Design review of an antibody Fv against Rap1a

The target is a Rap1a immunity protein domain-containing protein from Enterobacteriaceae, possibly just one domain of it.

Target sequence (residues cited without a prefix): MSADRFAKAWLSKTNERERIKANMYLLGVVDASEGTAWCKGRPFLPNTLHEFLYSRFANLSKQQGDERASKIIIDGMKELRPCKKESDK

Starting Fv (heavy chain H: and light chain L:, each numbered sequentially): VH: EVQLVESGGGLVQPGRSLRLSCTTSGFTFSDYKISWFRQAPGKGLEWVGFILRSSSGATAEYAAFVKGRFTISRDDSRSIAYLQMTSLKPEDTAVYYCSRDRKGYGPFVYWGQGTLVTVSS VL: DILMTQTPLSLSVTPGQPASISCKSSQSLIPFMGKIFLYWYLQKPGQSPQLLIYEVSNRVSGVPERFSGSGSGTDFTLKIRRVEAEDVGVYYCMQFEQGTITFGQGTKVEIK

Structure prediction before any mutation:
Amino acid sequence: MSADRFAKAWLSKTNERERIKANMYLLGVVDASEGTAWCKGRPFLPNTLHEFLYSRFANLSKQQGDERASKIIIDGMKELRPCKKESDK
Amino acid sequence: EVQLVESGGGLVQPGRSLRLSCTTSGFTFSDYKISWFRQAPGKGLEWVGFILRSSSGATAEYAAFVKGRFTISRDDSRSIAYLQMTSLKPEDTAVYYCSRDRKGYGPFVYWGQGTLVTVSS
Amino acid sequence: DILMTQTPLSLSVTPGQPASISCKSSQSLIPFMGKIFLYWYLQKPGQSPQLLIYEVSNRVSGVPERFSGSGSGTDFTLKIRRVEAEDVGVYYCMQFEQGTITFGQGTKVEIK
Repeated sequence: MSADRFAKAWLSKTNERERIKANMYLLGVVDASEGTAWCKGRPFLPNTLHEFLYSRFANLSKQQGDERASKIIIDGMKELRPCKKESDK
Repeated sequence: EVQLVESGGGLVQPGRSLRLSCTTSGFTFSDYKISWFRQAPGKGLEWVGFILRSSSGATAEYAAFVKGRFTISRDDSRSIAYLQMTSLKPEDTAVYYCSRDRKGYGPFVYWGQGTLVTVSS
Repeated sequence: DILMTQTPLSLSVTPGQPASISCKSSQSLIPFMGKIFLYWYLQKPGQSPQLLIYEVSNRVSGVPERFSGSGSGTDFTLKIRRVEAEDVGVYYCMQFEQGTITFGQGTKVEIK
């Protein structure tokens, strides 16, 4: 789904059902990308991941809003828990 | 040692402005969000707002009662967070705290000692 | 937006006896990655708040085992198995979900 659609659902303060759906989408993306885009490594707390993703989805530009939400989620996971050190880029 | 020290409190008249500072030491300030809380005399704790770390865009969020009157900012070169308060009301009278997360536990583990703001004629 | 309601607002306890504090949210706290962002703080007389329990049930390092937290949905509980003199103060529950933070009204615990 688009980042804009995901952000609207995930950041909703009034629509519990949409928030649950967004959390399940996010869990699916995180689970499906383990081992390829990100790897289980040092422990992190769910609140650390939440803050990381919150900052990205709360600050979307119009162009970023049209990107895939899954790409933004995976990019955040790669930054937080890379599978191994990427070459210094 | 992690330290946060609030300053800039005092007596101000309604409608005036005041800037509070949260001076920090003992950690890499730029890696952490900073939150402001307040506690009116004899009352409970209330969240004012927070500012995310600079790598997260330094975005600020505020409690509904703020209604654009307060602004949170940060100066990472000096390791200081600010709470700029404008259009102060008597109900803004409180001890104001700043707080930082601790890795491994979550938000708002480290707190300063607070600074008192009294809004009265 | 989420209202947190604590009961009781005041509790007077004989040393060595248990204490139980209830915190109810106005809407269900939705898990994120299997964790509920519900926290318990203690503010001792004349001190800044200190975190006791994070994510419903986890004790912060150095917090005595007599403290325990539990709950889900809208209903959360802090228990002190045997209250000691150093446990006096005001206890707050706090939720950190939906980009906002709300506290309960506080529960004052005293020794009688």

Every structure and binding effect described here is a computational prediction, not a measurement.

The first candidate combines H:S56N, L:F32E and L:T100V, and predicted binding worsens. The starting design remains the current lead. There, L:F32 in CDR-L1 lies among W10, L26, P46, L49 and H50, a largely nonpolar patch where burying a carboxylate is probably costly. H:S56 in CDR-H2 and L:T100 in CDR-L3 only graze S55 and K13, respectively. The candidate has no reliable pose, so this explanation is an inference from the lead's contacts.

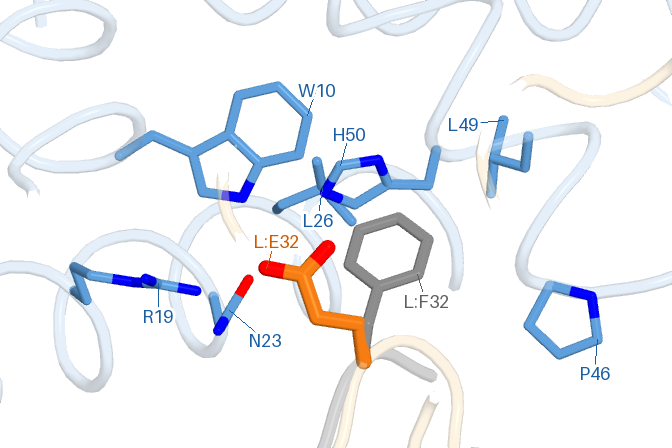
L:F32E overlaid on the lead's pose near W10, L26, P46, L49 and H50, with the old side chain gray, the new one orange and target residues blue. Dashes in these pictures mark polar contacts in a single prediction; the text counts only contacts that most of the models share.

The H:K33H, H:T59E, L:Y39T variant shows greatly reduced predicted binding. In the lead, H:K33 in CDR-H1 forms a salt bridge with E51, which a shorter, mostly neutral histidine is unlikely to keep. H:T59 in CDR-H2 hydrogen-bonds to N59, and L:Y39 in CDR-L1 brushes N47. The new contacts are uncertain, but lost charge pairing is a plausible cause.

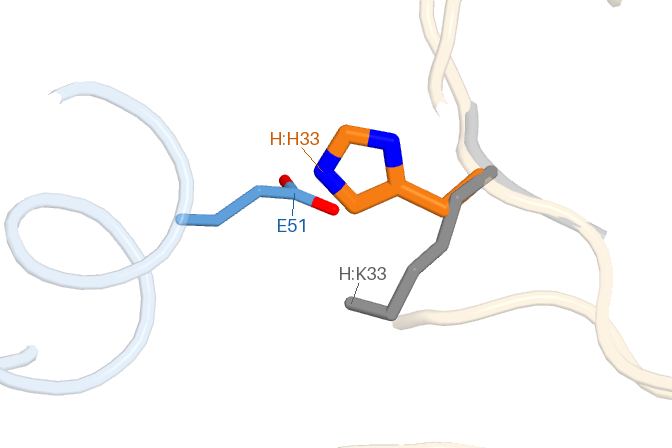
H:K33H beside E51, overlaid on the lead's pose.

For L:Q27W, L:E97D and L:Q98E together, the interface is predicted to bind much worse, with no dependable pose. L:E97 in CDR-L3 pairs with R19 in the lead, and aspartate keeps the charge but may lack the reach. L:Q27 in CDR-L1 has marginal contact with K13, as does L:Q98 in CDR-L3 with K13 and R19. Adding an acid near these basic residues does not rescue the combination.

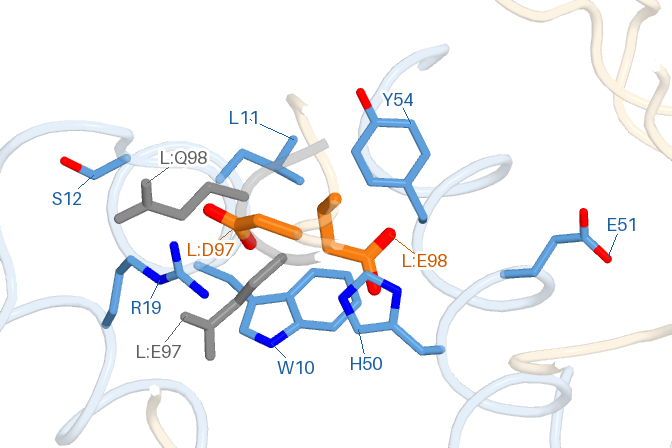
L:Q98E and L:E97D overlaid on the lead's pose near W10, R19, H50 and Y54.

Next come H:A58L, H:G106D and L:Q98E, and predicted binding worsens sharply. H:A58 in CDR-H2 has no lasting target contact, H:G106 in CDR-H3 just reaches N47, and L:Q98 is again peripheral. Such light contacts do not explain the loss, and the candidate cannot be placed reliably. Replacing glycine may restrict the shapes CDR-H3 can adopt.

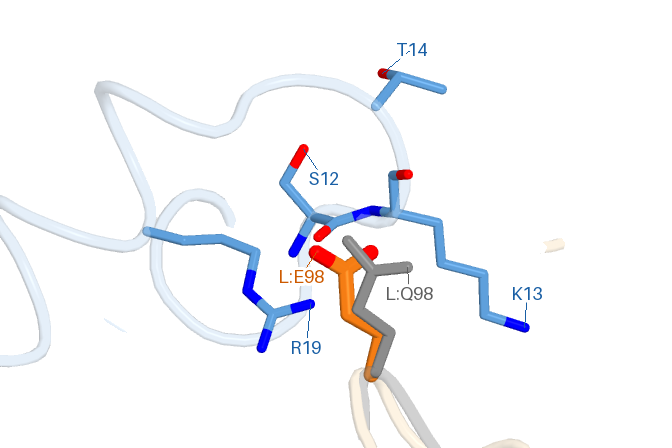
L:Q98E overlaid on the lead's pose near K13 and R19.

The H:R53I, H:G104H, L:Y39T, L:E55S variant shows far weaker predicted binding and an unresolved pose. All the original residues skim the target: H:R53 in CDR-H2 at E51, H:G104 in CDR-H3 at L45, L:Y39 at N47, and L:E55 in CDR-L2 at P46 and N47. Histidine may crowd a spot that glycine fits, while isoleucine removes a positive charge near E51.

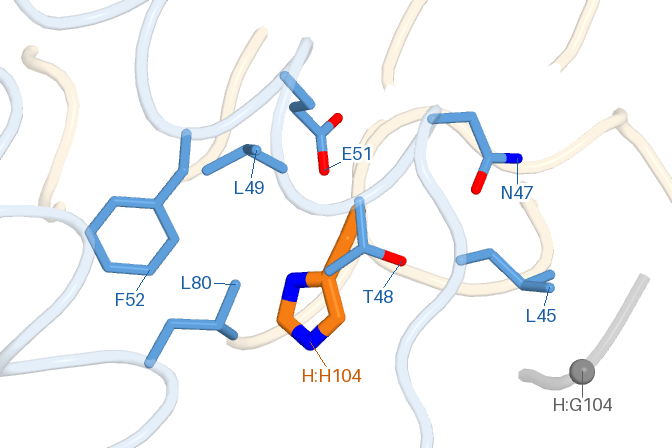
H:G104H overlaid on the lead's pose near L45, N47, T48 and E51.

With H:A58I, H:G106D and L:Q98R, the modelled interface binds worse. This candidate again replaces the glycine near N47 and enlarges the noncontacting H:A58. Arginine at L:98 could be repelled by K13 and R19, but glutamate there has also accompanied losses, so charge alone is an incomplete account. No trustworthy pose is available to settle it.

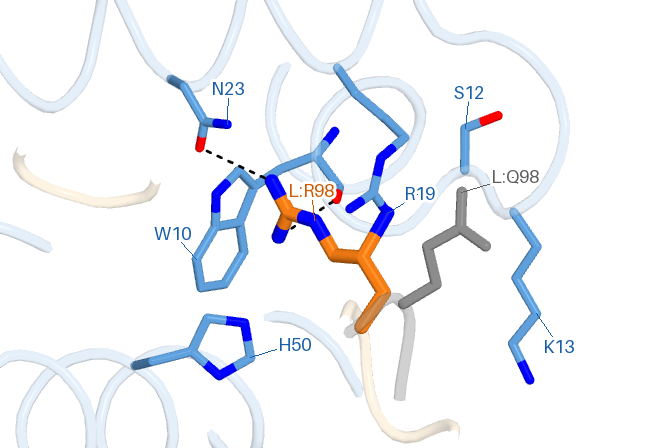
L:Q98R near W10, K13, R19 and H50.

The next set is H:Y105Q, L:I30Q, L:K35P and L:Y39D, and predicted binding falls steeply. In the lead's CDR-L1, L:I30 rests against E16, R19 and I20 on a target helix, and L:K35 against P46. Glutamine offers a less hydrophobic surface, and proline may distort the loop. H:Y105 in CDR-H3 and L:Y39 both lose rings at the edge of N47. Where the replacements sit is unclear.

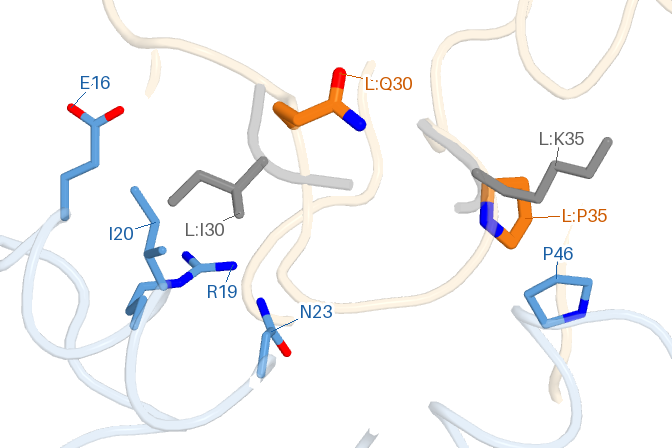
L:I30Q and L:K35P overlaid on the lead's pose near E16, R19, I20 and P46.

The H:K33Y, L:F37L, L:Y39S variant shows much poorer predicted binding, without a settled pose. Tyrosine cannot reproduce the H:K33 salt bridge to E51. L:F37 in CDR-L1 covers P46, N47 and H50 in the lead, and leucine lacks its flat aromatic face. Serine also strips away the neighboring L:Y39 ring. Any of these could contribute.

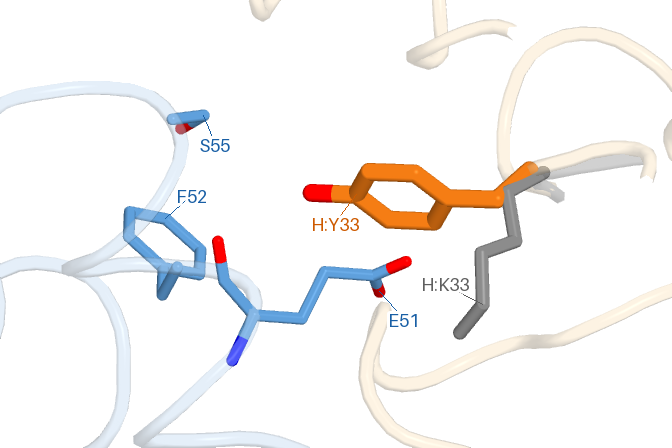
H:K33Y overlaid on the lead's pose near E51, F52 and S55.

For H:G106Y, L:F37L, L:Y39R and L:G99Q, the interface is predicted to bind worse. The L:F37 ring is again removed, and bulky or charged side chains arrive at H:106 and L:39, both bordering N47. L:G99 in CDR-L3, which grazes Y54, also gains a side chain. Crowding is conceivable, though the pose is too uncertain to show it.

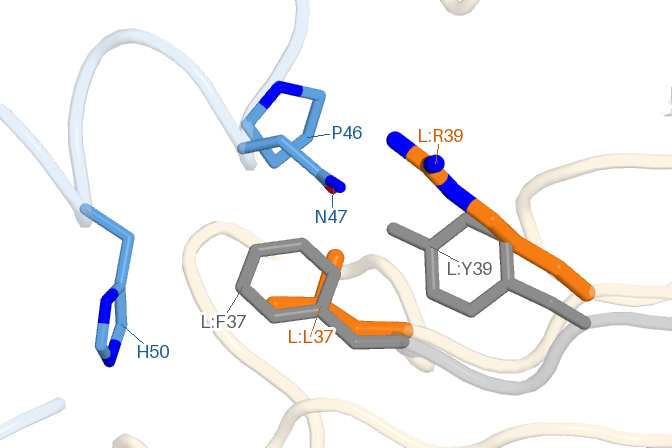
L:F37L and L:Y39R near P46, N47 and H50.

With L:F32M, L:M33N, L:Q98D and L:G99F in place, predicted binding worsens greatly and no clear pose emerges. In the lead, L:M33 in CDR-L1 contacts L26, L27, V30 and L49, extending the hydrophobic contact of L:F32. Asparagine is short and polar for that setting, and methionine at L:32 gives up the ring. The CDR-L3 substitutions add charge and bulk at lightly contacting positions, clouding attribution.

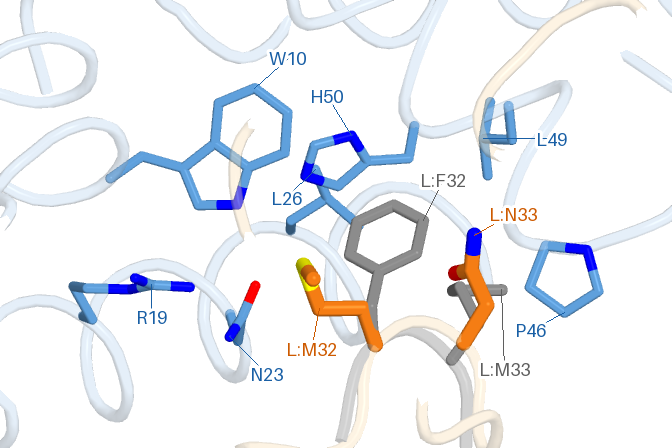
L:F32M and L:M33N overlaid on the lead's pose near W10, L26, P46, L49 and H50.

The H:D101N, H:G106S, L:E55S variant shows severely reduced predicted binding. H:D101 in CDR-H3 lies close to E51, so neutralizing it should in principle relieve repulsion. Any such benefit is outweighed or absent when H:G106 and L:E55, both near N47, change too. The lead's contacts do not explain this, and the candidate's are undetermined.

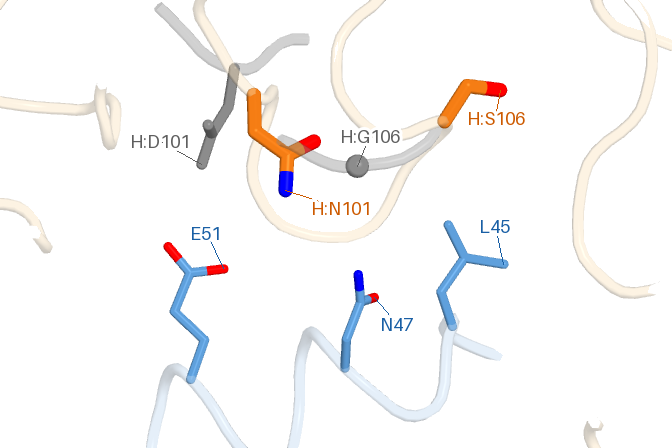
H:D101N and H:G106S near L45, N47 and E51.

For H:S55G, H:G106D and L:Q98A, the computed interface binds far worse and has no convincing pose. H:S55 in CDR-H2 makes no consistent contact, and alanine removes only the slight contact of L:Q98 with K13 and R19. Every candidate replacing H:G106 has lost ground, which suggests a need for glycine, although that substitution is never made alone.

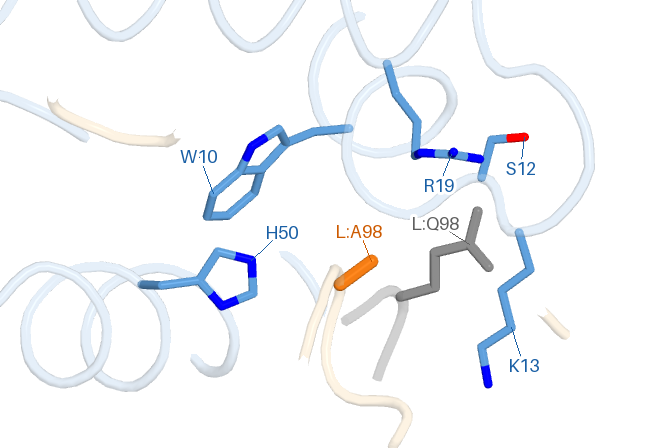
L:Q98A near W10, K13, R19 and H50.

The next candidate carries H:L52R, H:G57I, H:P107D and L:T100E, and predicted binding improves. It becomes the current lead, with all four substitutions carried forward. In CDR-H2, H:L52 merely packed against E51 and S55, whereas H:R52 forms a salt bridge with E51 and keeps the S55 contact. L:E100 turns a glancing contact with K13 into a salt bridge as well. H:I57 in CDR-H2 now just reaches R56, and H:D107 in CDR-H3 gives up the proline's faint contact with N47.

Elsewhere, the H:G104 backbone gains a hydrogen bond to T48, H:Y105 meets L45, L:F32 reaches L27, and H:D101 no longer sits close to E51. Packing is lost between H:K33 and E51 and between framework H:E61 and Y54. Better charge complementarity is a likely reason for the gain, though no single substitution can be credited.

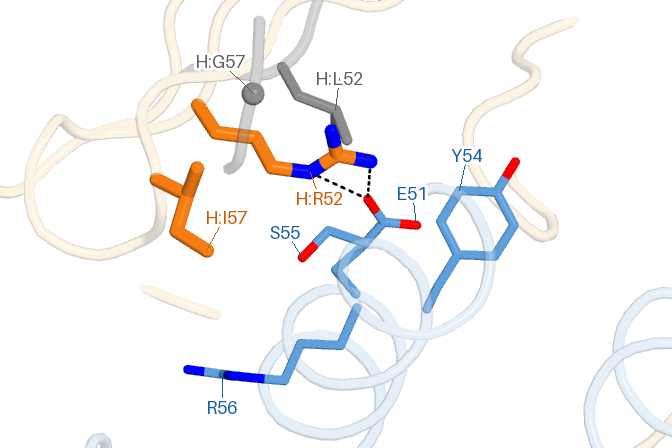
H:L52R and H:G57I near E51, Y54, S55 and R56.

The H:A58I, L:K35Y, L:Q98A variant shows greatly improved predicted binding and becomes the current lead, retaining all three. L:Y35 keeps the lysine's contact with P46 and adds F44, plausibly because a ring suits these nonpolar neighbors. H:I58 stays clear of the target. In the preceding lead, L:Q98 had come to hydrogen-bond with the W10 backbone and, through its own backbone, with Y54, while packing against L11, H50 and Y54. Alanine keeps only the Y54 packing.

CDR-L1 also resettles: L:Q27 hydrogen-bonds to R19, L:I30 trades E16 for I20 and N23, and L:F32 and L:M33 leave L27. The smaller L:A98 may permit this shift. However, H:A58I and L:Q98A each appeared in an earlier losing candidate, so any benefit from them seems to depend on context.

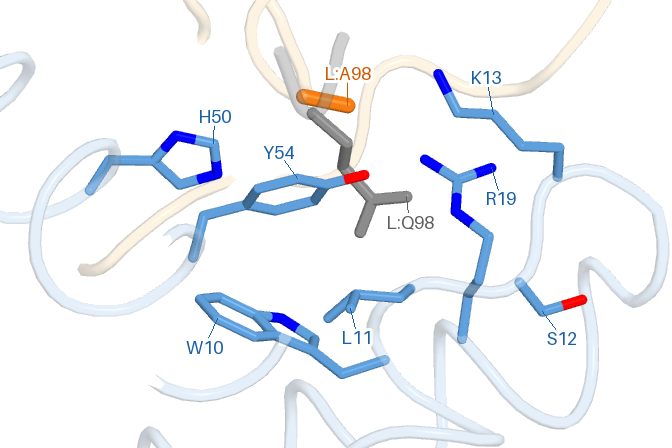
L:Q98A near W10, L11, H50 and Y54.

For H:Y105V, L:I30T, L:F32I and L:F96L, the interface is predicted to bind much worse than the current lead's. There, L:F32 nestles among W10, L26, P46, L49, H50 and L53, and L:I30 lies along R19, I20 and N23. The smaller replacements probably fill these sites poorly, though their placement is uncertain. H:Y105, grazing P43 and N47, and L:F96 in CDR-L3, grazing N47 and E51, also lose their rings.

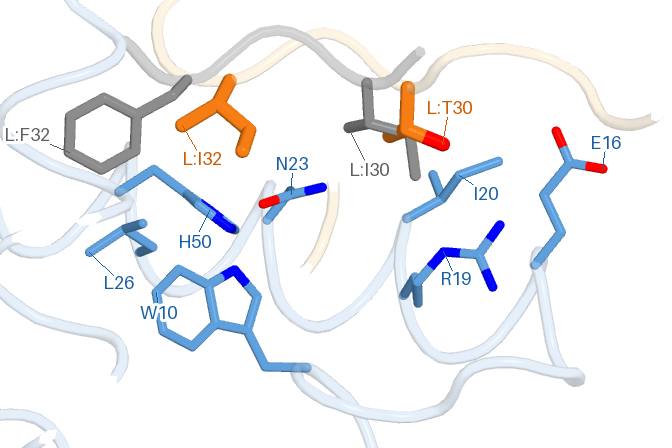
L:F32I and L:I30T near W10, R19, I20, N23, L26 and H50.

With H:R52K, L:Y35L and L:F96V, predicted binding drops markedly, and the pose is unreliable. Lysine keeps the charge facing E51 but lacks arginine's reach and paired hydrogen bonds. Leucine may cover F44 and P46 less well than L:Y35 does. Valine at L:96 removes little direct contact, but could weaken support for the loop.

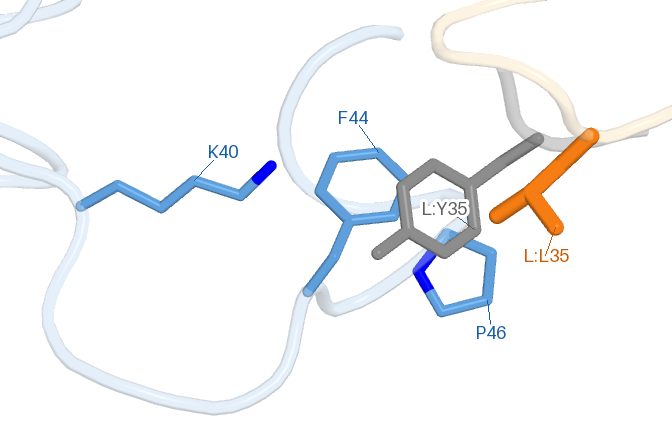
L:Y35L near K40, F44 and P46.

The H:R52K, L:I30F, L:F96L variant shows far lower predicted binding, again with no firm pose. Phenylalanine may be too bulky for the L:I30 site against R19, I20 and N23. Since glutamine and threonine there also accompany losses, both shape and hydrophobicity may matter. The repeated changes at H:52 and L:96 could equally be responsible.

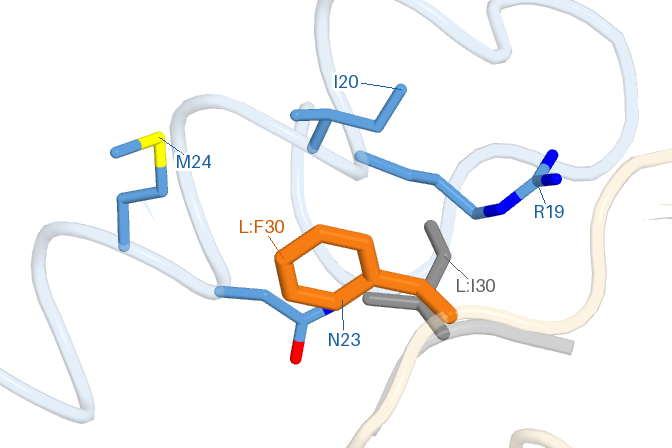
L:I30F near R19, I20, N23 and M24.

For H:R52Y, H:G104S, L:S28A and L:F32K, the modelled interface binds far worse. Tyrosine forfeits the E51 salt bridge, and alanine cannot make the hydrogen bond from L:S28 in CDR-L1 to E16. Serine may disturb the backbone-to-backbone hydrogen bond between H:G104 and T48, while lysine brings a charge to the nonpolar L:F32 site. Without a credible pose, these liabilities cannot be ranked.

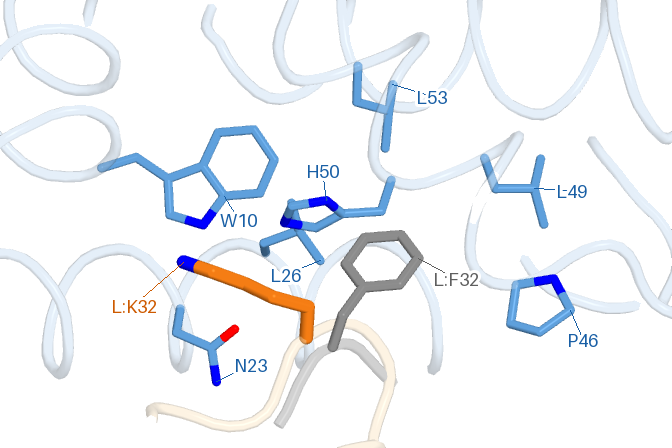
L:F32K overlaid on the lead's pose near W10, L26, P46, L49, H50 and L53.

The best design overall is the current lead, carrying H:L52R, H:G57I, H:A58I, H:P107D, L:K35Y, L:Q98A and L:T100E. It is predicted to bind far better than the starting design, with moderate confidence in the modelled interface.

Final sequence: VH: EVQLVESGGGLVQPGRSLRLSCTTSGFTFSDYKISWFRQAPGKGLEWVGFIRRSSSIITAEYAAFVKGRFTISRDDSRSIAYLQMTSLKPEDTAVYYCSRDRKGYGDFVYWGQGTLVTVSS VL: DILMTQTPLSLSVTPGQPASISCKSSQSLIPFMGYIFLYWYLQKPGQSPQLLIYEVSNRVSGVPERFSGSGSGTDFTLKIRRVEAEDVGVYYCMQFEAGEITFGQGTKVEIK

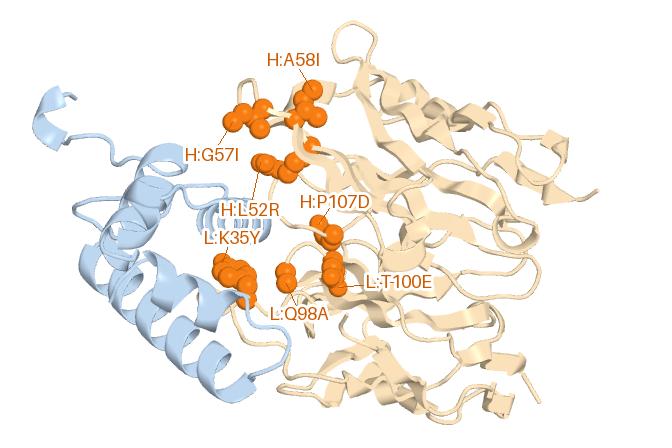
The final complex, with the target pale blue, the binder pale orange and side chains that differ from the start shown as orange spheres.

The predictions favor a hydrophobic CDR-L1 at the center of the interface. L:F32 fills the patch around W10, L26 and L49, and L:M33 reaches V30, W38, F44 and M77. Aromatic L:Y35 and L:F37 both cover P46, extending to F44 and to N47 and H50, respectively. A medium-sized, branched L:I30 suits the helix bearing I20, with polar support from L:Q27 to R19 and the K13 backbone, L:S28 to E16, and the L:P31 backbone to N23.

Around this center, the predictions favor complementary charges: H:K33 and H:R52 for E51, L:E97 for R19, and L:E100 for K13. They also favor small residues at L:A98, against Y54, and at H:G104, whose backbone bonds to T48.

They disfavor charged, polar or nonaromatic replacements for L:F32, a polar residue at L:33, loss of the salt bridges, and even conservative swaps such as H:R52K and L:E97D. H:G106, L:Y39 and L:F96 look best left alone despite their slight contacts. Because every candidate changes several residues at once, each of these preferences remains an inference.